# Fitting a minibinder to a bacterial SCP2 domain

The surface to be covered belongs to a bacterial SCP2 domain-containing protein. It is mostly hydrophobic: helices display proline, phenylalanine and aliphatic side chains beside a strand carrying methionine and arginine. An 87-residue, three-helix minibinder meets it with helices 1 and 2.

Target sequence: MFTRRYQRVIREGVLMQFFANTDELHEVMKELWARIGRDPDMSEKLLQSKLIVQFQYREPEGRVTVDCSDGKEMKVLTGKQSLKPVVEMSMKADVAHEFWLGKVNVPFAIVSGKIMARGPVAKALQLLPVIKPAFDIYPNVISQHKKVMA

Starting binder: SSEEERKERRERIMISLQVLNIMLKQSNSKKELEQIKKELEKLKERIEKAIEKAKGEKDDEDRKYMERFLKTVEELLKKVIERLKKQ

The two are predicted to dock like this:
Amino acid sequence: MFTRRYQRVIREGVLMQFFANTDELHEVMKELWARIGRDPDMSEKLLQSKLIVQFQYREPEGRVTVDCSDGKEMKVLTGKQSLKPVVEMSMKADVAHEFWLGKVNVPFAIVSGKIMARGPVAKALQLLPVIKPAFDIYPNVISQHKKVMA
Amino acid sequence: SSEEERKERRERIMISLQVLNIMLKQSNSKKELEQIKKELEKLKERIEKAIEKAKGEKDDEDRKYMERFLKTVEELLKKVIERLKKQ
């Protein structure tokens, strides 16, 4: 179901993506994950997972790898990496935007194909409650990003 | 490779079944249960088509995987229908 604004854009033949390009997508996501890594409650539990999770985006293309494998430091990498992820999550960048706004039901998104998941998905789904505080962080990241761009 | 593509397909189906099972265990709403049922019906159709393809290609290994997946889908459909009767 489209919003009124989204429907108007489609009628005019232009679909507006939230992220204009790969660099913007990467800058926002890298800052978000950096803030998550500095939050002791979220980072401790994510580090205990020792997972390497890779987010693979399209429209625009992007890739964010969150490496918790050493259990000590969360490493956030953008772009192509030789590091092999344990969990892969593929989606349109707009879906990632809606997720960080708290608007996406991840299990249904996986089953319906909006999010393509590979690896130990049950373990990844257990981490969703851990990162919910980041839903309150993301609007601040977006707001500060727009101030810099303006 | 074709074998790598078949292994990836099996993994995706297995993940969908795992997620649907988790959703069924956690769901209490009629609306969510109806949506789970619809997704299971779509997955069943995909698996049935994969079984027919595996038979035509005489791929016994893939057919056996898909037949096990079909049984799992049918068990989950029975559970979701029973849960919907309680709504």

Every structure and binding effect here is a computed prediction, not a measurement. Residues numbered above 100 are the target's, and the rest are the binder's. Each trial modifies the running best, and its mutations are dropped unless stated otherwise.

## Trial 1

Problem: In helix 1, E8 grazes R118 and I15 contacts R118 and V121; in helix 2, I36 meets F108. True or false: E to H at position 8, I to L at 15 and I to Y at 36 change binding very little.

Solution: False; predicted binding deteriorates sharply. L15 trades R118 for I110, M116 and A117, while Y36 keeps F108 and M23 loses it. Helix 1 may have shifted.

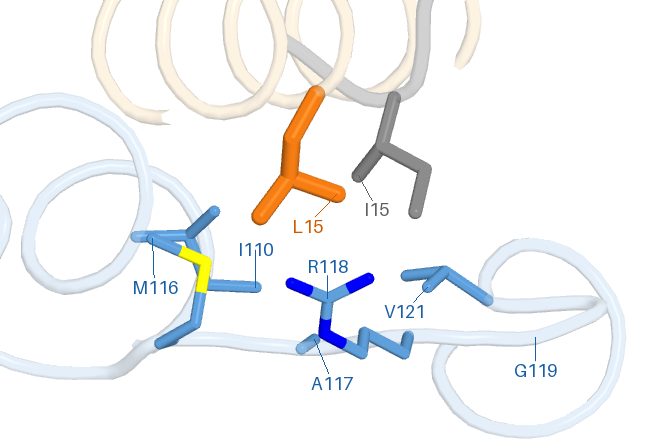
I to L at position 15 near I110, M116 and V121, with the old side chain gray, the new orange and target residues blue. Throughout, dashed lines are the polar contacts of just the one model drawn; only those that persist from model to model count as bonds in the text.

## Trial 2

Problem: E8 grazes R118, E11 hydrogen-bonds to the G119 backbone, and V19 contacts P107 and V111. Would E to D at position 8, E to N at 11 and V to I at 19, all in helix 1, make binding weaker or stronger?

Solution: Weaker, the prediction says. D8 forms a salt bridge with R118 and I19 adds I110 and L125, but N11 loses the hydrogen bond, which may outweigh those gains.

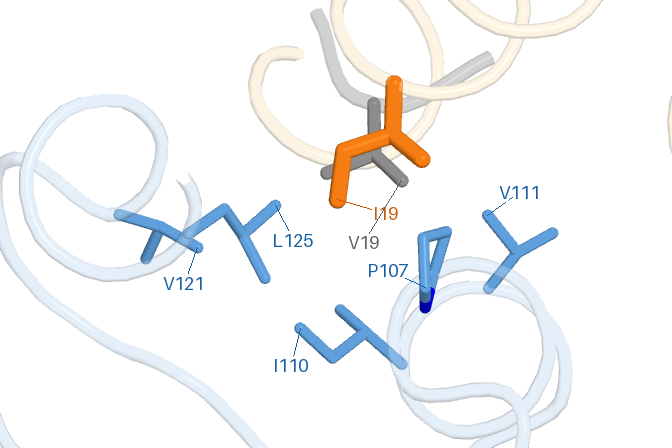
V to I at position 19 near P107, I110, V111 and L125.

## Trial 3

Problem: E11 bonds to G119, R12 rests on M116, and E32 in helix 2 touches F108. Consider E to Q at position 11, R to F at 12 and E to T at 32. Do they raise, lower or preserve binding?

Solution: They raise predicted binding, and all three enter the running best. Q11 hydrogen-bonds to R118, F12 covers V111 and M116, and T32 only brushes F108. S16 gains V111, while V19 gains I110 and V121. Better hydrophobic coverage is a plausible cause, though no mutation is isolated.

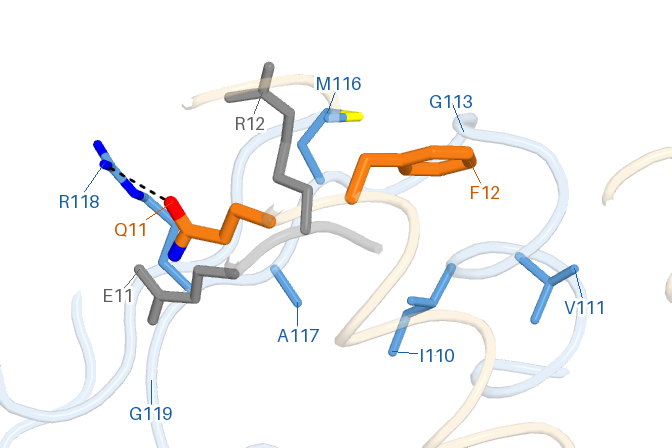
R to F at position 12 and E to Q at 11 near V111, M116 and R118.

## Trial 4

Problem: K53 in helix 2 and R63 and V73 in helix 3 lack lasting target contacts. Predict how K to I at position 53, R to L at 63 and V to A at 73 affect complex formation.

Solution: It is predicted to be essentially unaffected, probably because the replacements also stay clear of the target.

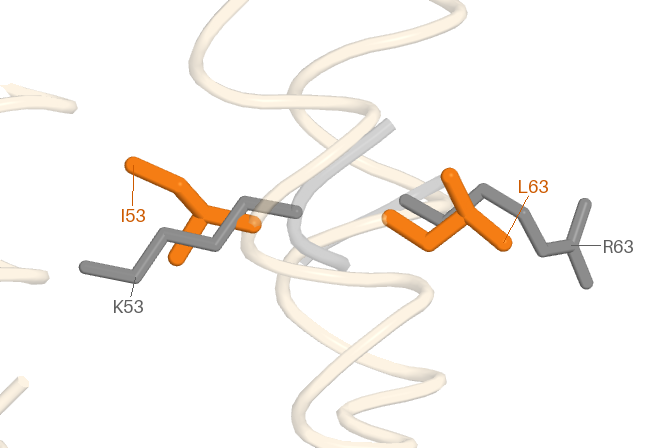
K to I at position 53 and R to L at 63, with no target residue nearby.

## Trial 5

Problem: I15 touches V121, L20 touches V111, and Q35 touches F108. Suppose we change I to M at position 15, L to I at 20 and Q to Y at 35. Is the binder poorer?

Solution: Yes, it is predicted to be. All three keep their partners and M15 adds A117 and R118, but S16, V19 and E39 lose contacts. The new shapes may displace their neighbors.

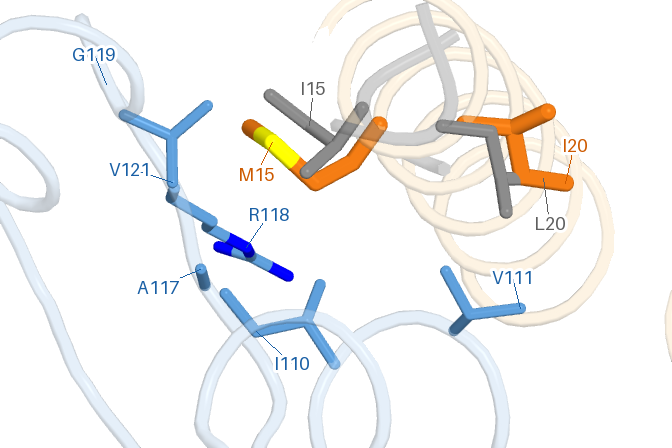
I to M at position 15 and L to I at 20 near V111, R118 and V121.

## Trial 6

Problem: Q11 hydrogen-bonds to R118; loop residue D59 and helix 3's K71 lie outside the interface. Are Q to R at position 11, D to N at 59 and K to P at 71 worth it?

Solution: Not for binding; little change is expected. R11 puts positive charge beside R118, perhaps offset by a new salt bridge from E8 to R118.

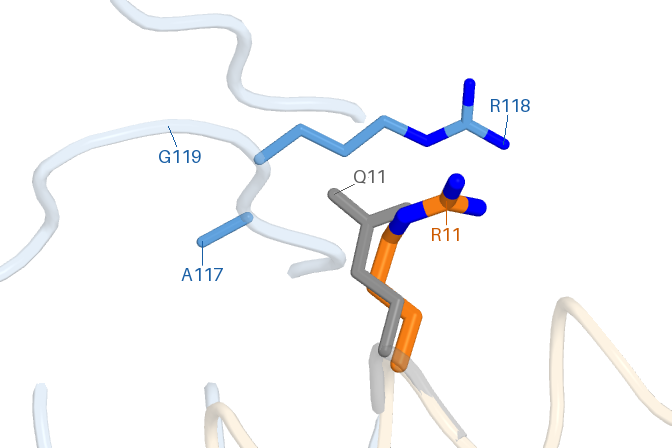
Q to R at position 11 near R118.

## Trial 7

Problem: V19 nestles among P107, I110, V111, V121 and L125. In helix 2, I36 grazes F108 and E39 contacts F108 and V111. True or false: V to I at position 19, I to K at 36 and E to P at 39 hardly change binding.

Solution: False; predicted binding falls steeply, and no reliable bound arrangement emerges. Proline may disrupt helix 2.

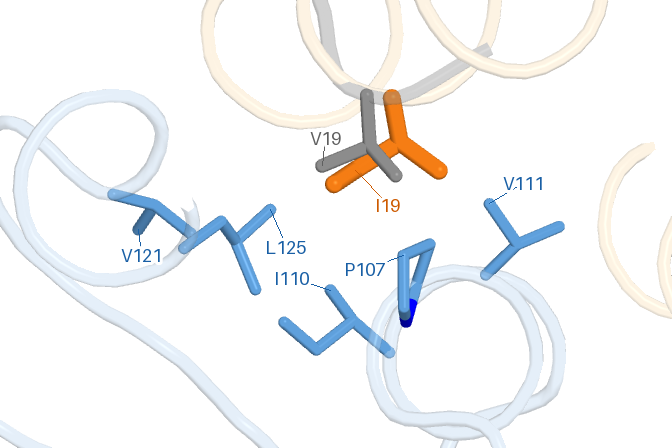
V to I at position 19 near P107, V121 and L125.

## Trial 8

Problem: M23 in helix 1 contacts P107 and F108, I36 grazes F108, and M66 in helix 3 is off the interface. Would M to L at position 23, I to V at 36 and M to F at 66 weaken or strengthen binding?

Solution: Probably neither; the predictions are roughly equal. L23 keeps both partners, V36 meets F108, and F66 stays clear, so hydrophobic coverage seems preserved.

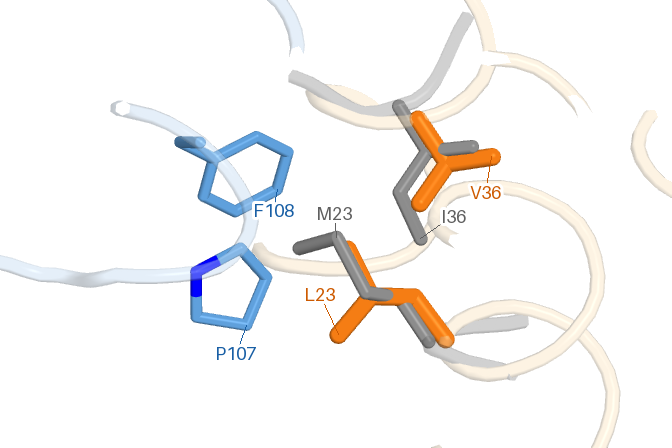
M to L at position 23 and I to V at 36 near P107 and F108.

## Trial 9

Problem: Q11 bonds to R118, L20 touches V111, and I36 grazes F108. Consider Q to D at position 11, L to W at 20 and I to Y at 36. Does binding rise, fall or hold?

Solution: Predicted binding falls. D11 loses R118. W20 and Y36 reach V111 and F108 respectively, but their bulk may explain why F12 and V19 shed contacts.

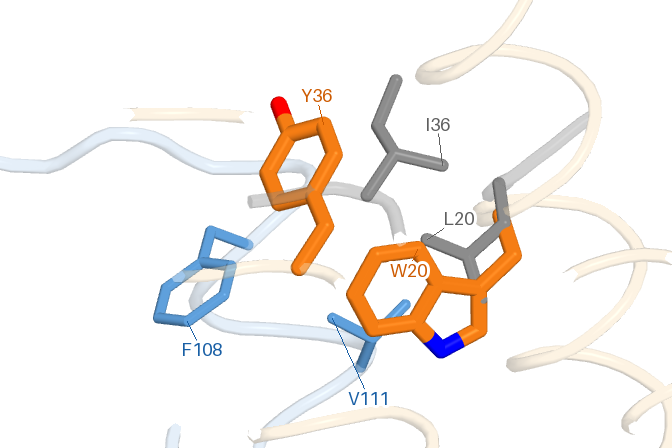
L to W at position 20 and I to Y at 36 near F108 and V111.

## Trial 10

Problem: In helix 1, S16 touches V111 and I22 touches A122; in helix 2, Q35 meets F108. Predict how S to M at position 16, I to L at 22 and Q to T at 35 affect complex formation.

Solution: It is predicted to be strongly disfavored. M16 adds I110, L22 switches to L125, and T35 keeps F108. F12 loses both partners, possibly crowded out by methionine one turn away.

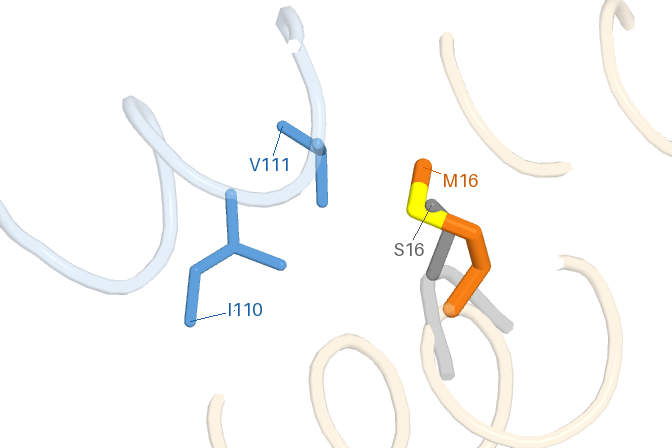
S to M at position 16 near I110 and V111.

## Trial 11

Problem: F12 covers V111 and M116, I22 meets A122, and E39 spans F108 and V111. Suppose we change F to Y at position 12, I to T at 22 and E to K at 39. Is the binder poorer?

Solution: Yes, much poorer by prediction. Y12 hydrogen-bonds to the V111 backbone but leaves M116, T22 disengages, and K39 keeps both partners. The new bond apparently cannot repay the lost hydrophobic contact.

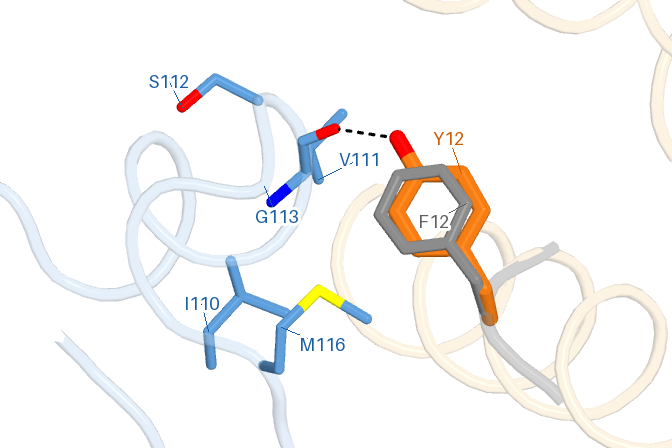
F to Y at position 12 near V111 and M116.

## Trial 12

Problem: L20, M23 and E39 together cover P107, F108 and V111. Are L to A at position 20, M to F at 23 and E to K at 39 worthwhile?

Solution: Probably not; predicted binding drops sharply, leaving the binder's placement uncertain. Alanine may leave a gap, and rigid phenylalanine may fit poorly.

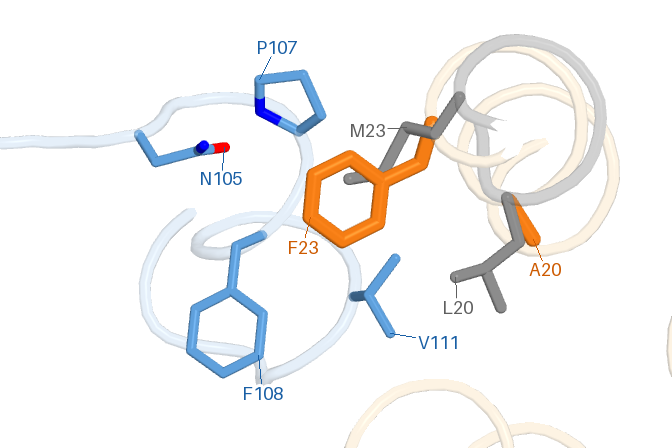
M to F at position 23 and L to A at 20 near P107, F108 and V111.

## Trial 13

Problem: L20 touches V111, I22 touches A122, and Q35 touches F108. True or false: L to G at position 20, I to M at 22 and Q to W at 35 leave binding much the same.

Solution: False; predicted binding deteriorates greatly, with no dependable complex to inspect. Glycine may both uncover V111 and loosen helix 1.

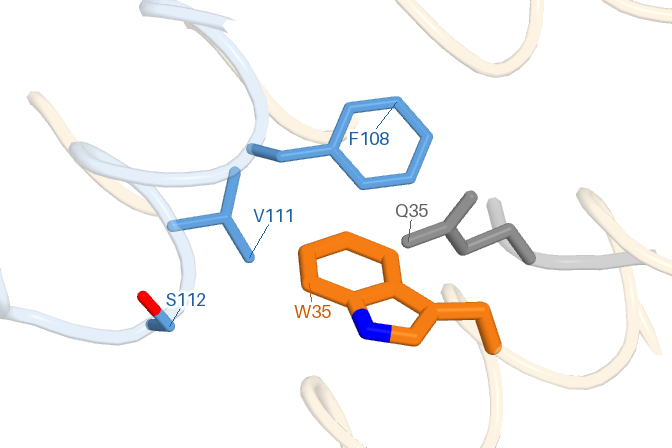
Q to W at position 35 near F108 and V111.

## Trial 14

Problem: Q11 bonds to R118, Q18 brushes V121, and I22 meets A122. Would Q to W at position 11, Q to L at 18 and I to Y at 22 make binding weaker or stronger?

Solution: Much weaker, as modelled. W11 touches R118 without the hydrogen bond, L18 disengages, and Y22 merely skims L125 and Q126. F12, I15 and V19 lose contacts, suggesting that the large rings unseat helix 1.

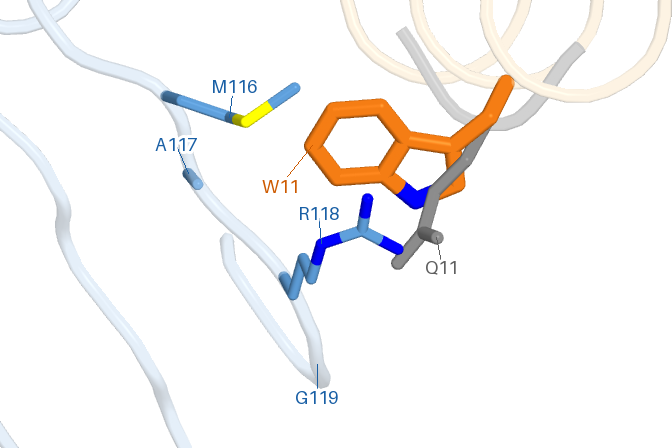
Q to W at position 11 near M116 and R118.

## Trial 15

Problem: F12 covers V111 and M116, I15 meets V121, and M23 contacts P107 and F108. Consider F to L at position 12, I to V at 15 and M to K at 23. Is binding raised, lowered or preserved?

Solution: Predicted binding is greatly lowered, and the binder finds no convincing seat. Smaller side chains and an added charge probably erode its hydrophobic face.

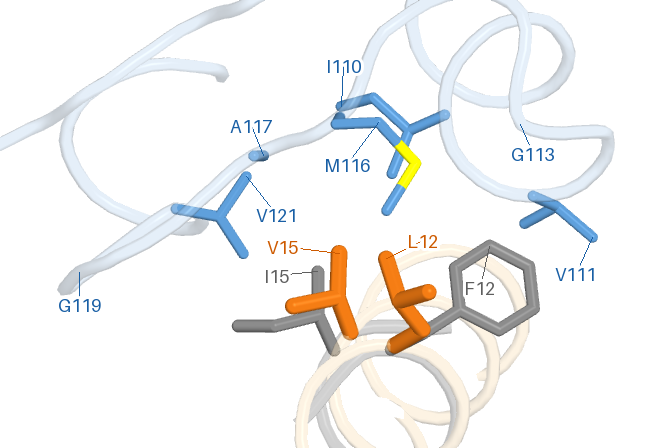
I to V at position 15 and F to L at 12, overlaid on the earlier design's pose near V111, M116 and V121.

## Trial 16

Problem: M23 contacts P107 and F108, Q35 meets F108, and D60 in helix 3 is off the interface. Predict how M to L at position 23, Q to R at 35 and D to P at 60 affect complex formation.

Solution: It is predicted to be favored, and all three join the running best. Their partners are unchanged, so contacts do not explain the gain. Arginine might lie well against the F108 ring, or proline might suit the start of helix 3.

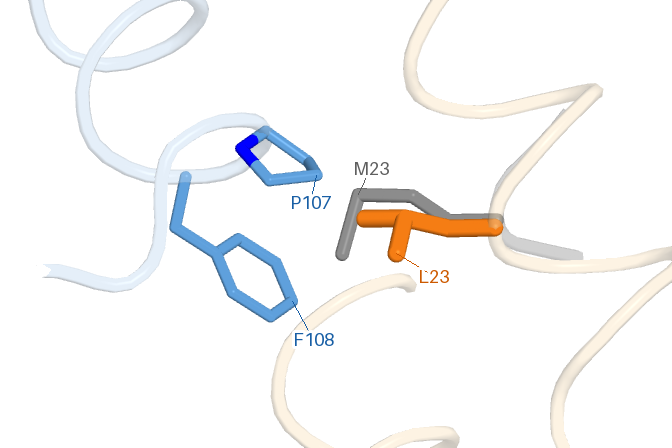
M to L at position 23 near P107 and F108.

## Trial 17

Problem: I15 meets V121, V19 sits amid the hydrophobic patch, and L23 contacts P107 and F108. Suppose we change I to L at position 15, V to W at 19 and L to Y at 23. Does binding suffer?

Solution: Yes, a large loss is predicted, with no trustworthy bound structure. Tryptophan is probably too big for valine's space.

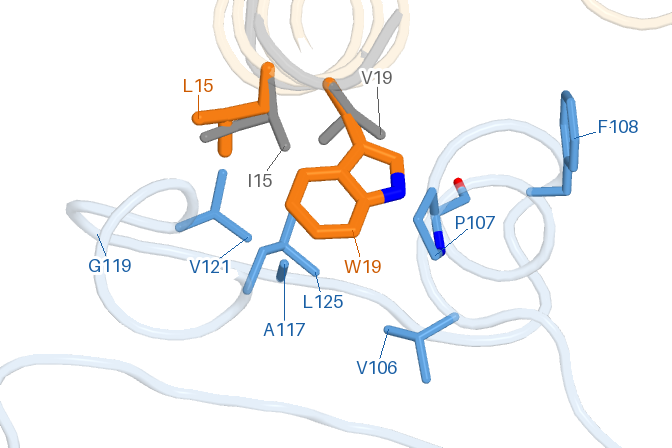
V to W at position 19 and I to L at 15, overlaid on the earlier design's pose near P107, V121 and L125.

## Trial 18

Problem: V19 and L23 share P107, while R35 rests on F108. Are V to P at position 19, L to V at 23 and R to H at 35 worth making?

Solution: Probably not; predicted binding plunges and the binder's position is unresolved. Proline may distort helix 1 at the center of the interface.

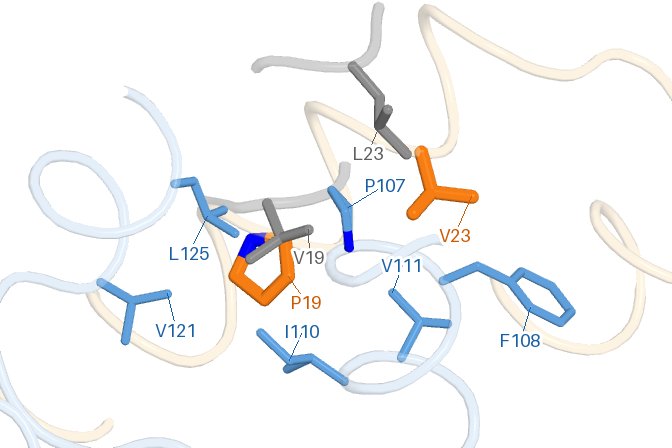
V to P at position 19 and L to V at 23 near P107, F108 and V111.

## Trial 19

Problem: L20 touches V111, R35 touches F108, and E39 touches both. True or false: L to A at position 20, R to L at 35 and E to L at 39 matter little for binding.

Solution: False; predicted binding is far weaker, with no reliable contacts to explain why. Shrinking L20 is a suspect, as in trials 12 and 13, but is never tested alone.

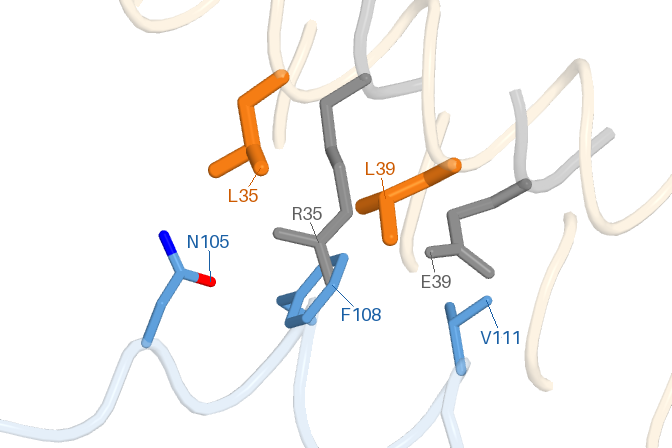
E to L at position 39 and R to L at 35 near F108 and V111.

## What this target wants

The best design combines the mutations of trials 3 and 16. Its interface is confidently modelled, and its predicted binding is far better than the start's.

Final binder: SSEEERKERRQFIMISLQVLNILLKQSNSKKTLERIKKELEKLKERIEKAIEKAKGEKDPEDRKYMERFLKTVEELLKKVIERLKKQ

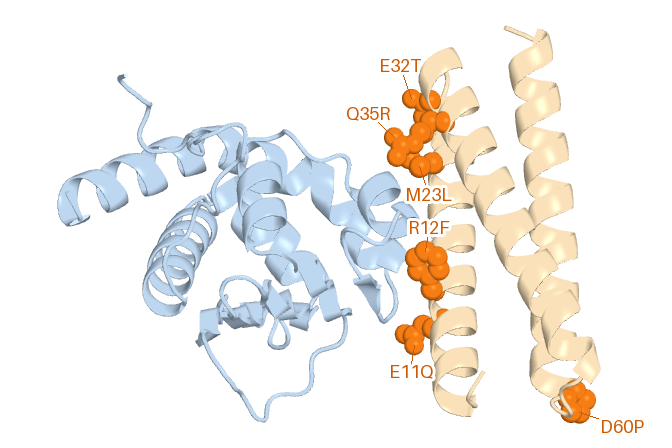
The final complex, with the target pale blue, the binder pale orange and the changed side chains as orange spheres.

The predictions favor a closely fitted hydrophobic stripe on helix 1. Compact V19 sits among P107, I110, V111, V121 and L125. Around it, aromatic F12, small S16 and aliphatic L20 cover V111, I15 meets V121, I22 meets A122, and leucine or methionine at 23 covers P107 and F108. At the edges, they favor a long polar side chain such as Q11 beside R118, and T32, R35, I36 and E39 from helix 2 around F108.

Because the mutations come in groups, the warnings are inferences. The predictions argue against crowding the stripe with extra bulk, shrinking or charging its hydrophobic residues, putting proline or glycine within the contacting helices, and trading hydrophobic coverage for a single polar bond.